The target is a PIN domain-containing protein from Rickettsiales.

Target sequence: MMEDNKNIILDASALIALLGDEKGCEVVEDLLPYAIMSSVNIAEVARFLVSASAMEIDKIQEVIDHLVPSTVPFDNKYAYITANMLSQTKALGLSLGDRACLALAIITGYPVYTADKIWEKLEIENLKVHLIR

Starting nanobody, numbered sequentially like the target: QVQLVETGGGLVQPGGSLRLSCTASGFKVEGKWLTWYRQAPGKQRELVAVIVGKKDTTNYTDSVRGRFTISRDNTKNMVYLQMNSLKPEDTAVYYCNVGESDSWGQGTQVTVSS

A model of the two together, with the target as the first chain:
Amino acid sequence: MMEDNKNIILDASALIALLGDEKGCEVVEDLLPYAIMSSVNIAEVARFLVSASAMEIDKIQEVIDHLVPSTVPFDNKYAYITANMLSQTKALGLSLGDRACLALAIITGYPVYTADKIWEKLEIENLKVHLIR
Amino acid sequence: QVQLVETGGGLVQPGGSLRLSCTASGFKVEGKWLTWYRQAPGKQRELVAVIVGKKDTTNYTDSVRGRFTISRDNTKNMVYLQMNSLKPEDTAVYYCNVGESDSWGQGTQVTVSS
């Protein structure tokens, strides 16, 4: 999308912080109109909500679809870019979902916002990481 | 105990207005993720409006955008749905809900008919 000066990537922890009224949620709230999320991270948020509350999946989808303006499907090309993140992230214990989020940030060039402080330790060229709290 | 009680429904002519209220107890509405849903006879429940965050970020399903407004009064611990320019298609039982709760109130009936 070519509204490029404001677009940002959210990881799952950032969206969960907003939905749960956690510390840093107001940062996410301000960014939400510009938010882009990987479908892998959407799956993580949905799984979290299913586990926490036994919400029906279609109700979860409806809410997320109304809050997050843009999602990116996890296709084969994206999958291999994500796999290529392993060596740079393995020592930090990041998940597949975390690497998918980071790969999306690399693909797009947009900054990524997260609640996970370990992401500050990432030393990846052309990656801009911001903590929400 | 978390409870949400919907009021303010009624019979109204097309083009009319209603304000629905949702009274919350057992938690504070400020900053919370709250949603209005509606369910017409024979149809599945659908999202109408959502409010989230301390700055009251809102969004709406397309069929009500520009006609309905979700808001809250943190002092009274209430959430509202202002419904303007009502259409027969808006006829439904309206429910409010908080976060990931699967606890539903009775709802409030809105009927838009000549």

All structures and effects on binding described here are computed, and none has been measured.

What does T57I do in CDR2, where the threonine hydrogen-bonds to the target's E29 through both backbone and side chain? Predicted affinity falls sharply. The candidate has no reliable modeled pose, so its contacts are unknown, but losing the hydroxyl that pairs with E29 is a plausible cause.

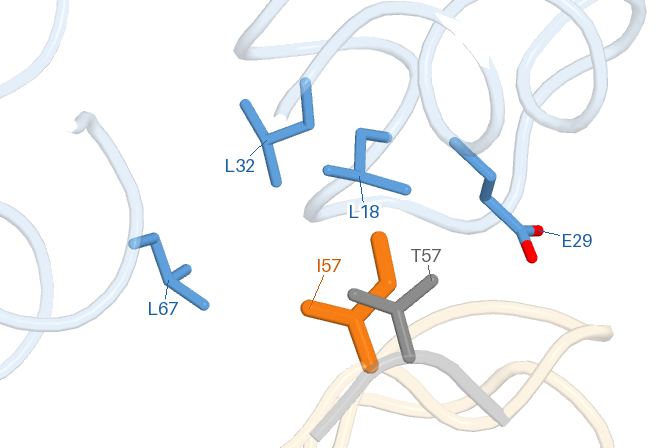
T57I near the target's E29 and L32, with the old side chain gray, the new one orange and target residues blue. In every panel, a dashed line is a polar contact in that particular model; some don't hold up in repeat predictions, and the text doesn't count them.

Does D102N matter in CDR3, where the aspartate has no steady target contact? The change is predicted to be beneficial and is kept. Asparagine only grazes the target's S53, A54 and K59, which explains little, though shedding a negative charge may suit this acidic protein.

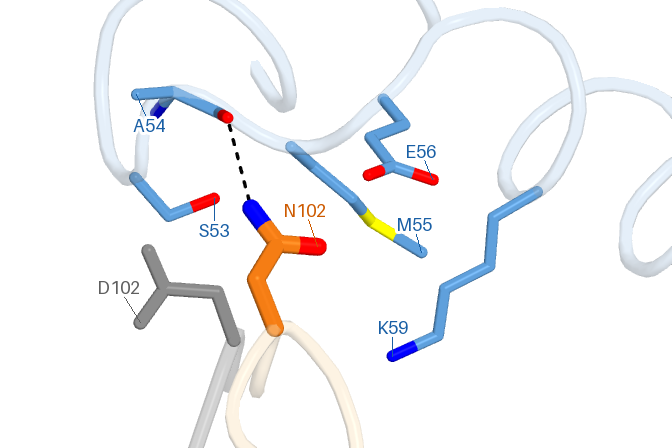
D102N beside the target's S53, A54 and K59.

How does K54R fare in CDR2, where lysine forms a salt bridge with the target's D21, touches E26 and makes a backbone hydrogen bond to E29? It ranks better and is carried forward. Arginine keeps the salt bridge and backbone bond, and its broader charged group may engage the acidic patch more effectively.

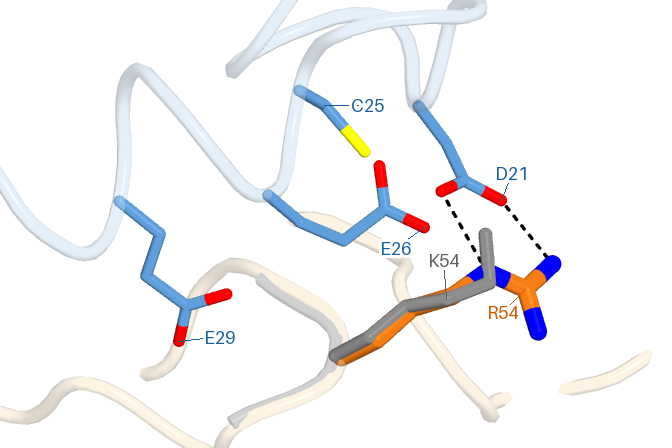
K54R with the target's D21, E26 and E29.

What follows from G99L, at a CDR3 glycine with no lasting target contact? The change is predicted to be strongly deleterious. Leucine reaches the target's L19, L49 and M55, but the binder's W33 loses L49 and M55 while gaining L67, and its L47 loses V63. Leucine probably competes for space already filled.

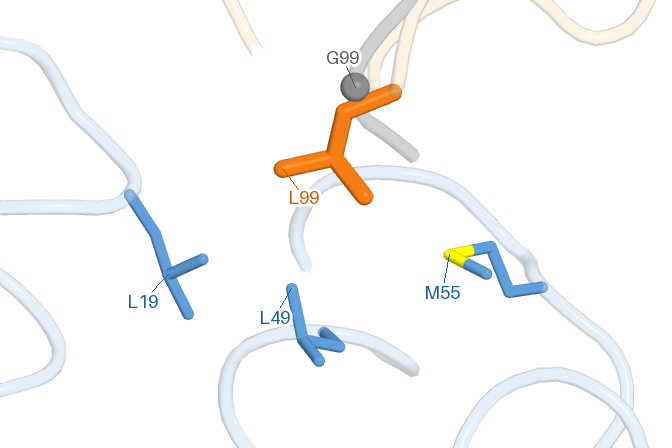
G99L with the target's L19, L49 and M55.

How does G53V affect CDR2, where glycine lightly brushes the target's L18 and E29? The candidate ranks worse. Valine meets the target's D21 and neighboring contacts rearrange, with the binder's W33 gaining a hydrogen bond to the L19 backbone but losing L49. A branched side chain may distort the loop.

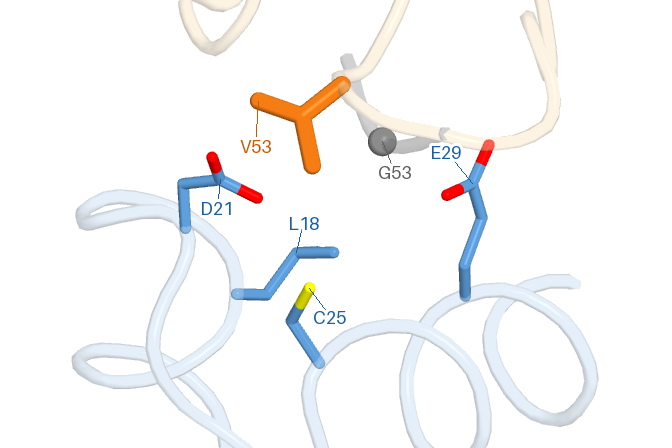
G53V among the target's L18, D21 and E29.

What about K55L, at a CDR2 lysine that lies against the target's E29, bonds to it through the backbone and forms a salt bridge with D30? Predicted affinity drops steeply. Leucine keeps the E29 contacts but loses D30, suggesting that the positive charge matters here.

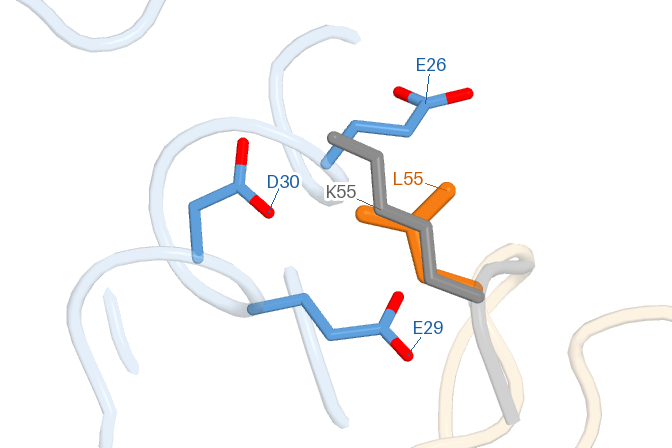
K55L with the target's E26, E29 and D30.

In CDR1, tryptophan rests against the target's L19, L49, M55 and V63, so what does W33V do? Predicted affinity rises, and this becomes the best design so far. Valine retains only L19, but the binder's V52 reaches the target's L67, and its N97 and V98 hydrogen-bond to the target's K59, which its W104 releases. Less bulk may let the surfaces settle together differently.

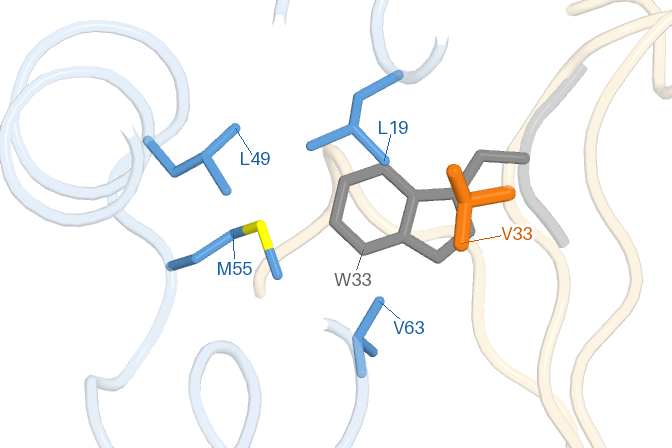
W33V with the target's L19, L49, M55 and V63.

With that valine touching only the target's L19, how does V33F compare? It ranks far worse. Phenylalanine adds the target's M55 and V63, yet the binder's L47 loses its backbone bond to E62 and its V52 loses L67. As with tryptophan, a large ring may hinder the fit elsewhere.

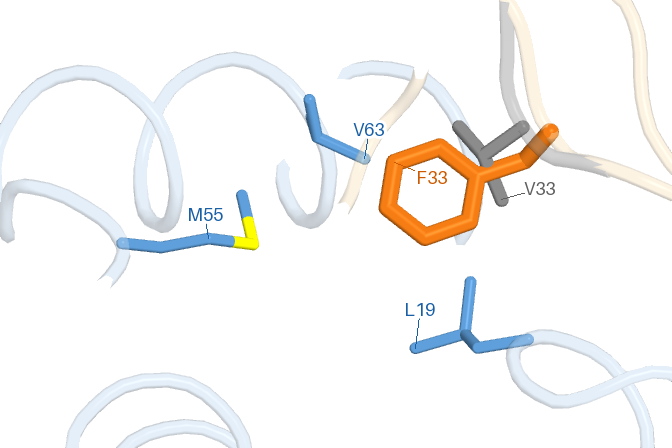
V33F with the target's L19, M55 and V63.

What is the effect of E100F in CDR3, where glutamate now only skims the target's L19, S53 and M55? It is predicted to be beneficial and is retained. Phenylalanine nestles among the target's L19, L49, M55, I60 and V63, with a backbone hydrogen bond to S53. The binder's N97, V98 and S101 lose their bonds to the target's K59, while its W104 regains contact there. The ring likely suits this hydrophobic pocket, once partly occupied by W33, better than a carboxylate does.

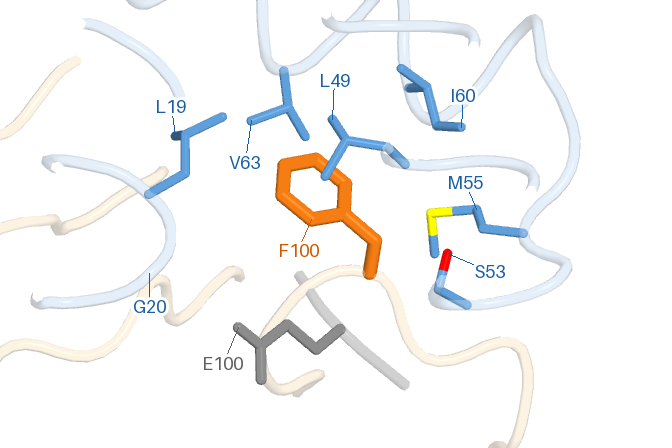
E100F among the target's L19, L49, S53, M55, I60 and V63.

How does T57K fare, given the threonine's backbone and side-chain bonds to the target's E29? It ranks below the best design so far. Lysine still touches E29 and keeps the backbone bond, but the side-chain bond disappears. Together with T57I, this suggests that a short hydroxyl-bearing side chain fits best.

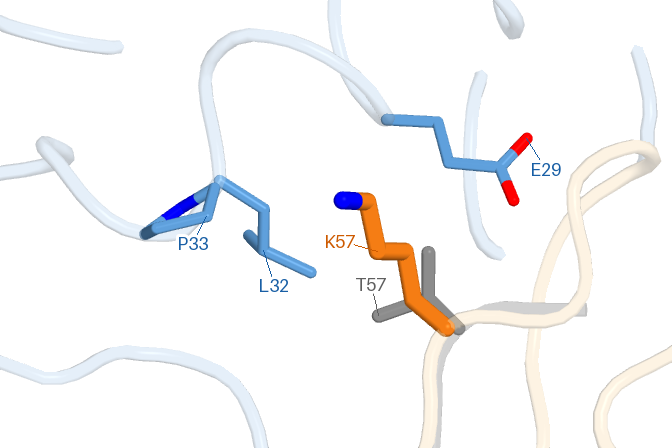
T57K near the target's E29, L32 and P33.

What happens with V33D, again replacing the valine against the target's L19? Predicted affinity falls a long way. Aspartate still touches L19, but the binder's L47 loses its bond to E62 and its V52 loses L18. Small size is apparently not enough, since a charge is costly among nonpolar neighbors.

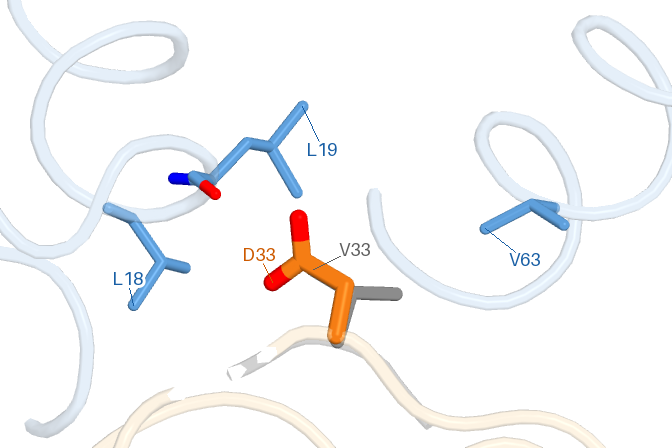
V33D with the target's L18, L19 and V63.

What does G31D do in CDR1, where glycine makes only glancing contact with the target's L18 and D21? The change is predicted to be deleterious. Aspartate sits against D21, and repulsion between like charges probably outweighs new contacts from the binder's R45 and R54 to the target's K59 and C25, respectively.

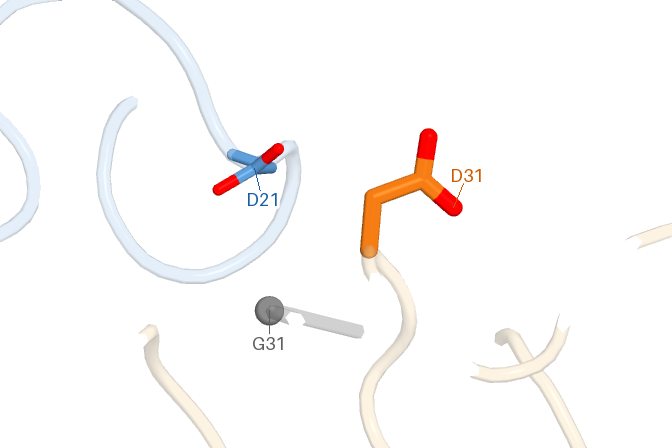
G31D beside the target's D21.

What comes of R54G, where arginine pairs with the target's D21, touches E26 and bonds to E29 through its backbone? The candidate ranks worse. Only the backbone bond survives, and the binder's K55 fits less closely against the target's D30. The lost salt bridge is a likely cause, perhaps along with a looser loop.

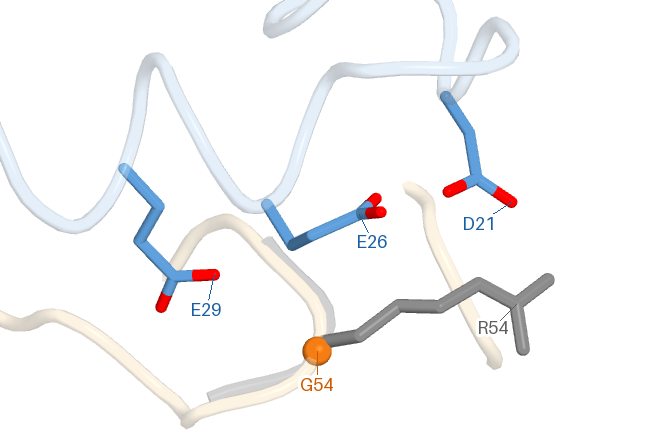
R54G with the target's D21, E26 and E29.

How does F100I compare, when phenylalanine fills the pocket formed by the target's L19, L49, M55, I60 and V63? Predicted affinity falls. Isoleucine keeps most of the pocket and the backbone bond to S53 but misses L19, and the binder's W104 loses the target's K59. The smaller side chain seems to fill the space less completely.

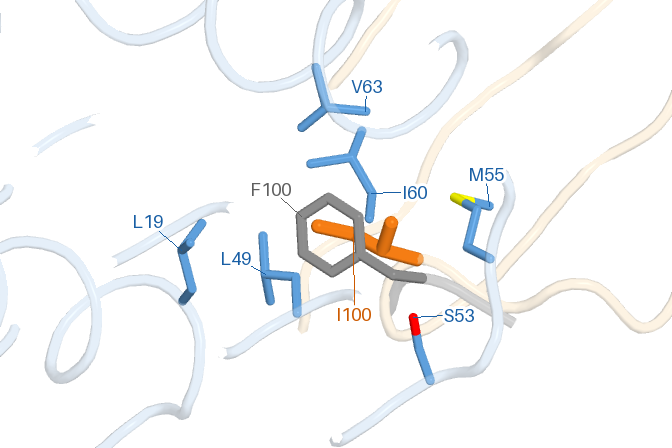
F100I among the target's L19, L49, M55, I60 and V63.

What does V33F do now that the binder has F100, with valine still touching the target's L19? It is predicted to be strongly deleterious here too. The new ring contacts the target's L19 and V63, while the binder's F100 loses I60 and V63 and its V50 loses L67. The two rings probably crowd each other.

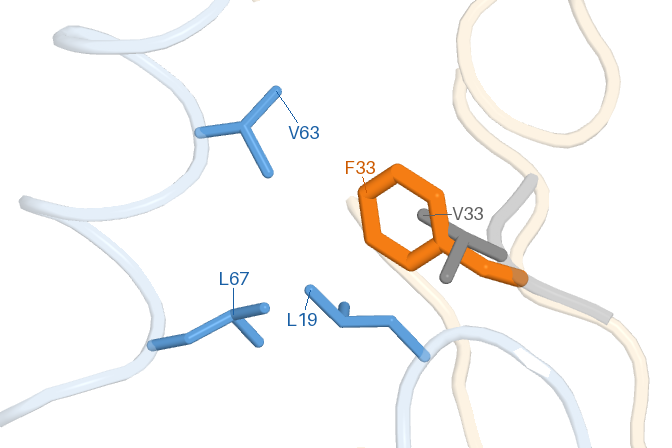
V33F with the target's L19, V63 and L67.

How does V50D fare in CDR2, where valine leans on the target's L67? It ranks far worse. Aspartate trades that contact for a hydrogen bond to the target's H66, while the binder's L47 and N59 lose their bonds to E62 and the H66 backbone. One polar contact seems poor compensation for placing a charge against a leucine.

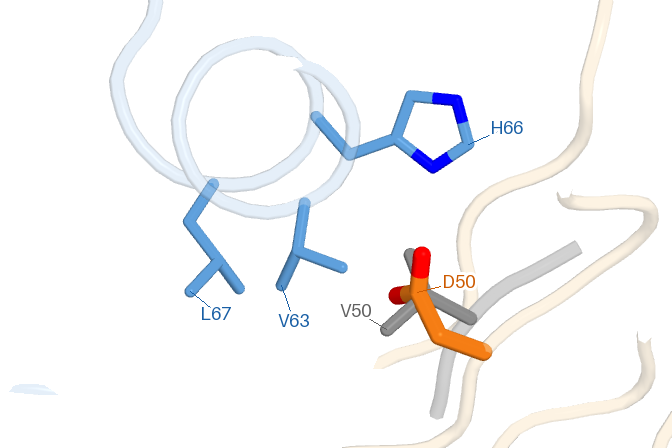
V50D with the target's V63, H66 and L67.

What does K55L do in the best design so far, where lysine touches the target's E26 as well as E29 and forms its salt bridge with D30? Predicted affinity falls, though less steeply than before. Leucine holds only E29, while the binder's N102 picks up the target's M55. Losing the charge pair again seems the likely cause.

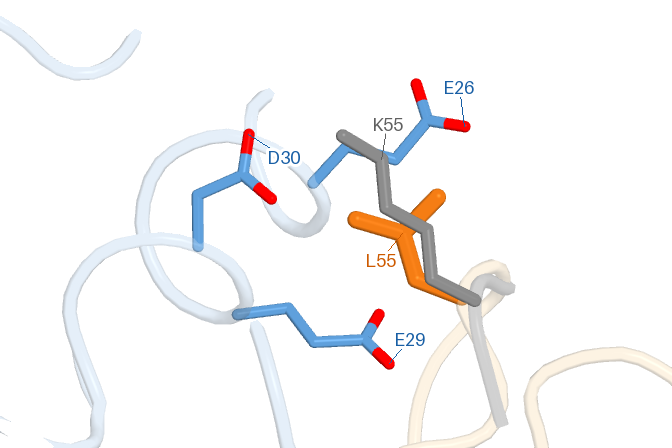
K55L beside the target's E26, E29 and D30.

The best design overall carries W33V+K54R+E100F+D102N. It ranks far better than the start, and its interface is predicted with confidence.

Final sequence: QVQLVETGGGLVQPGGSLRLSCTASGFKVEGKVLTWYRQAPGKQRELVAVIVGRKDTTNYTDSVRGRFTISRDNTKNMVYLQMNSLKPEDTAVYYCNVGFSNSWGQGTQVTVSS

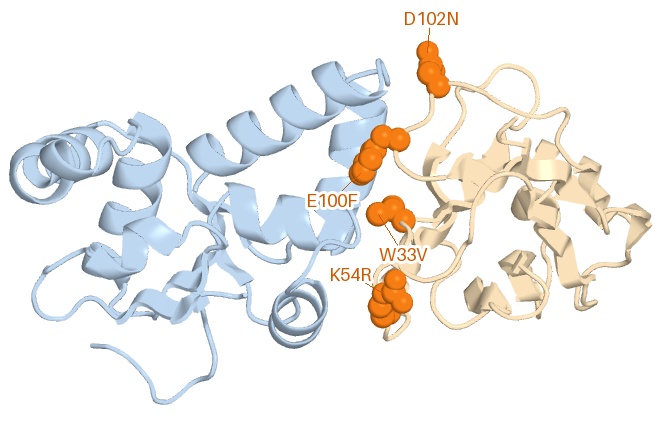
The final complex, with the target pale blue, the binder pale orange and side chains that differ from the start as orange spheres.

The predictions favor a binder that serves two kinds of surface. Against the target's acidic D21, E26, E29 and D30, they favor positive charge at binder positions 54 (arginine over lysine) and 55, with threonine at 57 bonding to E29. For the hydrophobic pocket of the target's L19, L49, M55, I60 and V63, they favor phenylalanine at binder position 100 and a small nonpolar valine at 33. The binder's V50 and V52 cover the target's L67 and L18, and neutral asparagine is preferred to aspartate at 102. The binder's Y37, L47, N59 and W104, never varied, complete the modeled interface along the target's K59, E62 and H66.

The predictions disfavor aspartate at binder positions 31, 33 and 50, large rings at 33, and removing the charge at 54 or 55. They also favor keeping glycine at 53 and at 99, although both were varied only while W33 was present. Added contacts tend not to help the predicted affinity when they displace existing ones without improving the overall fit.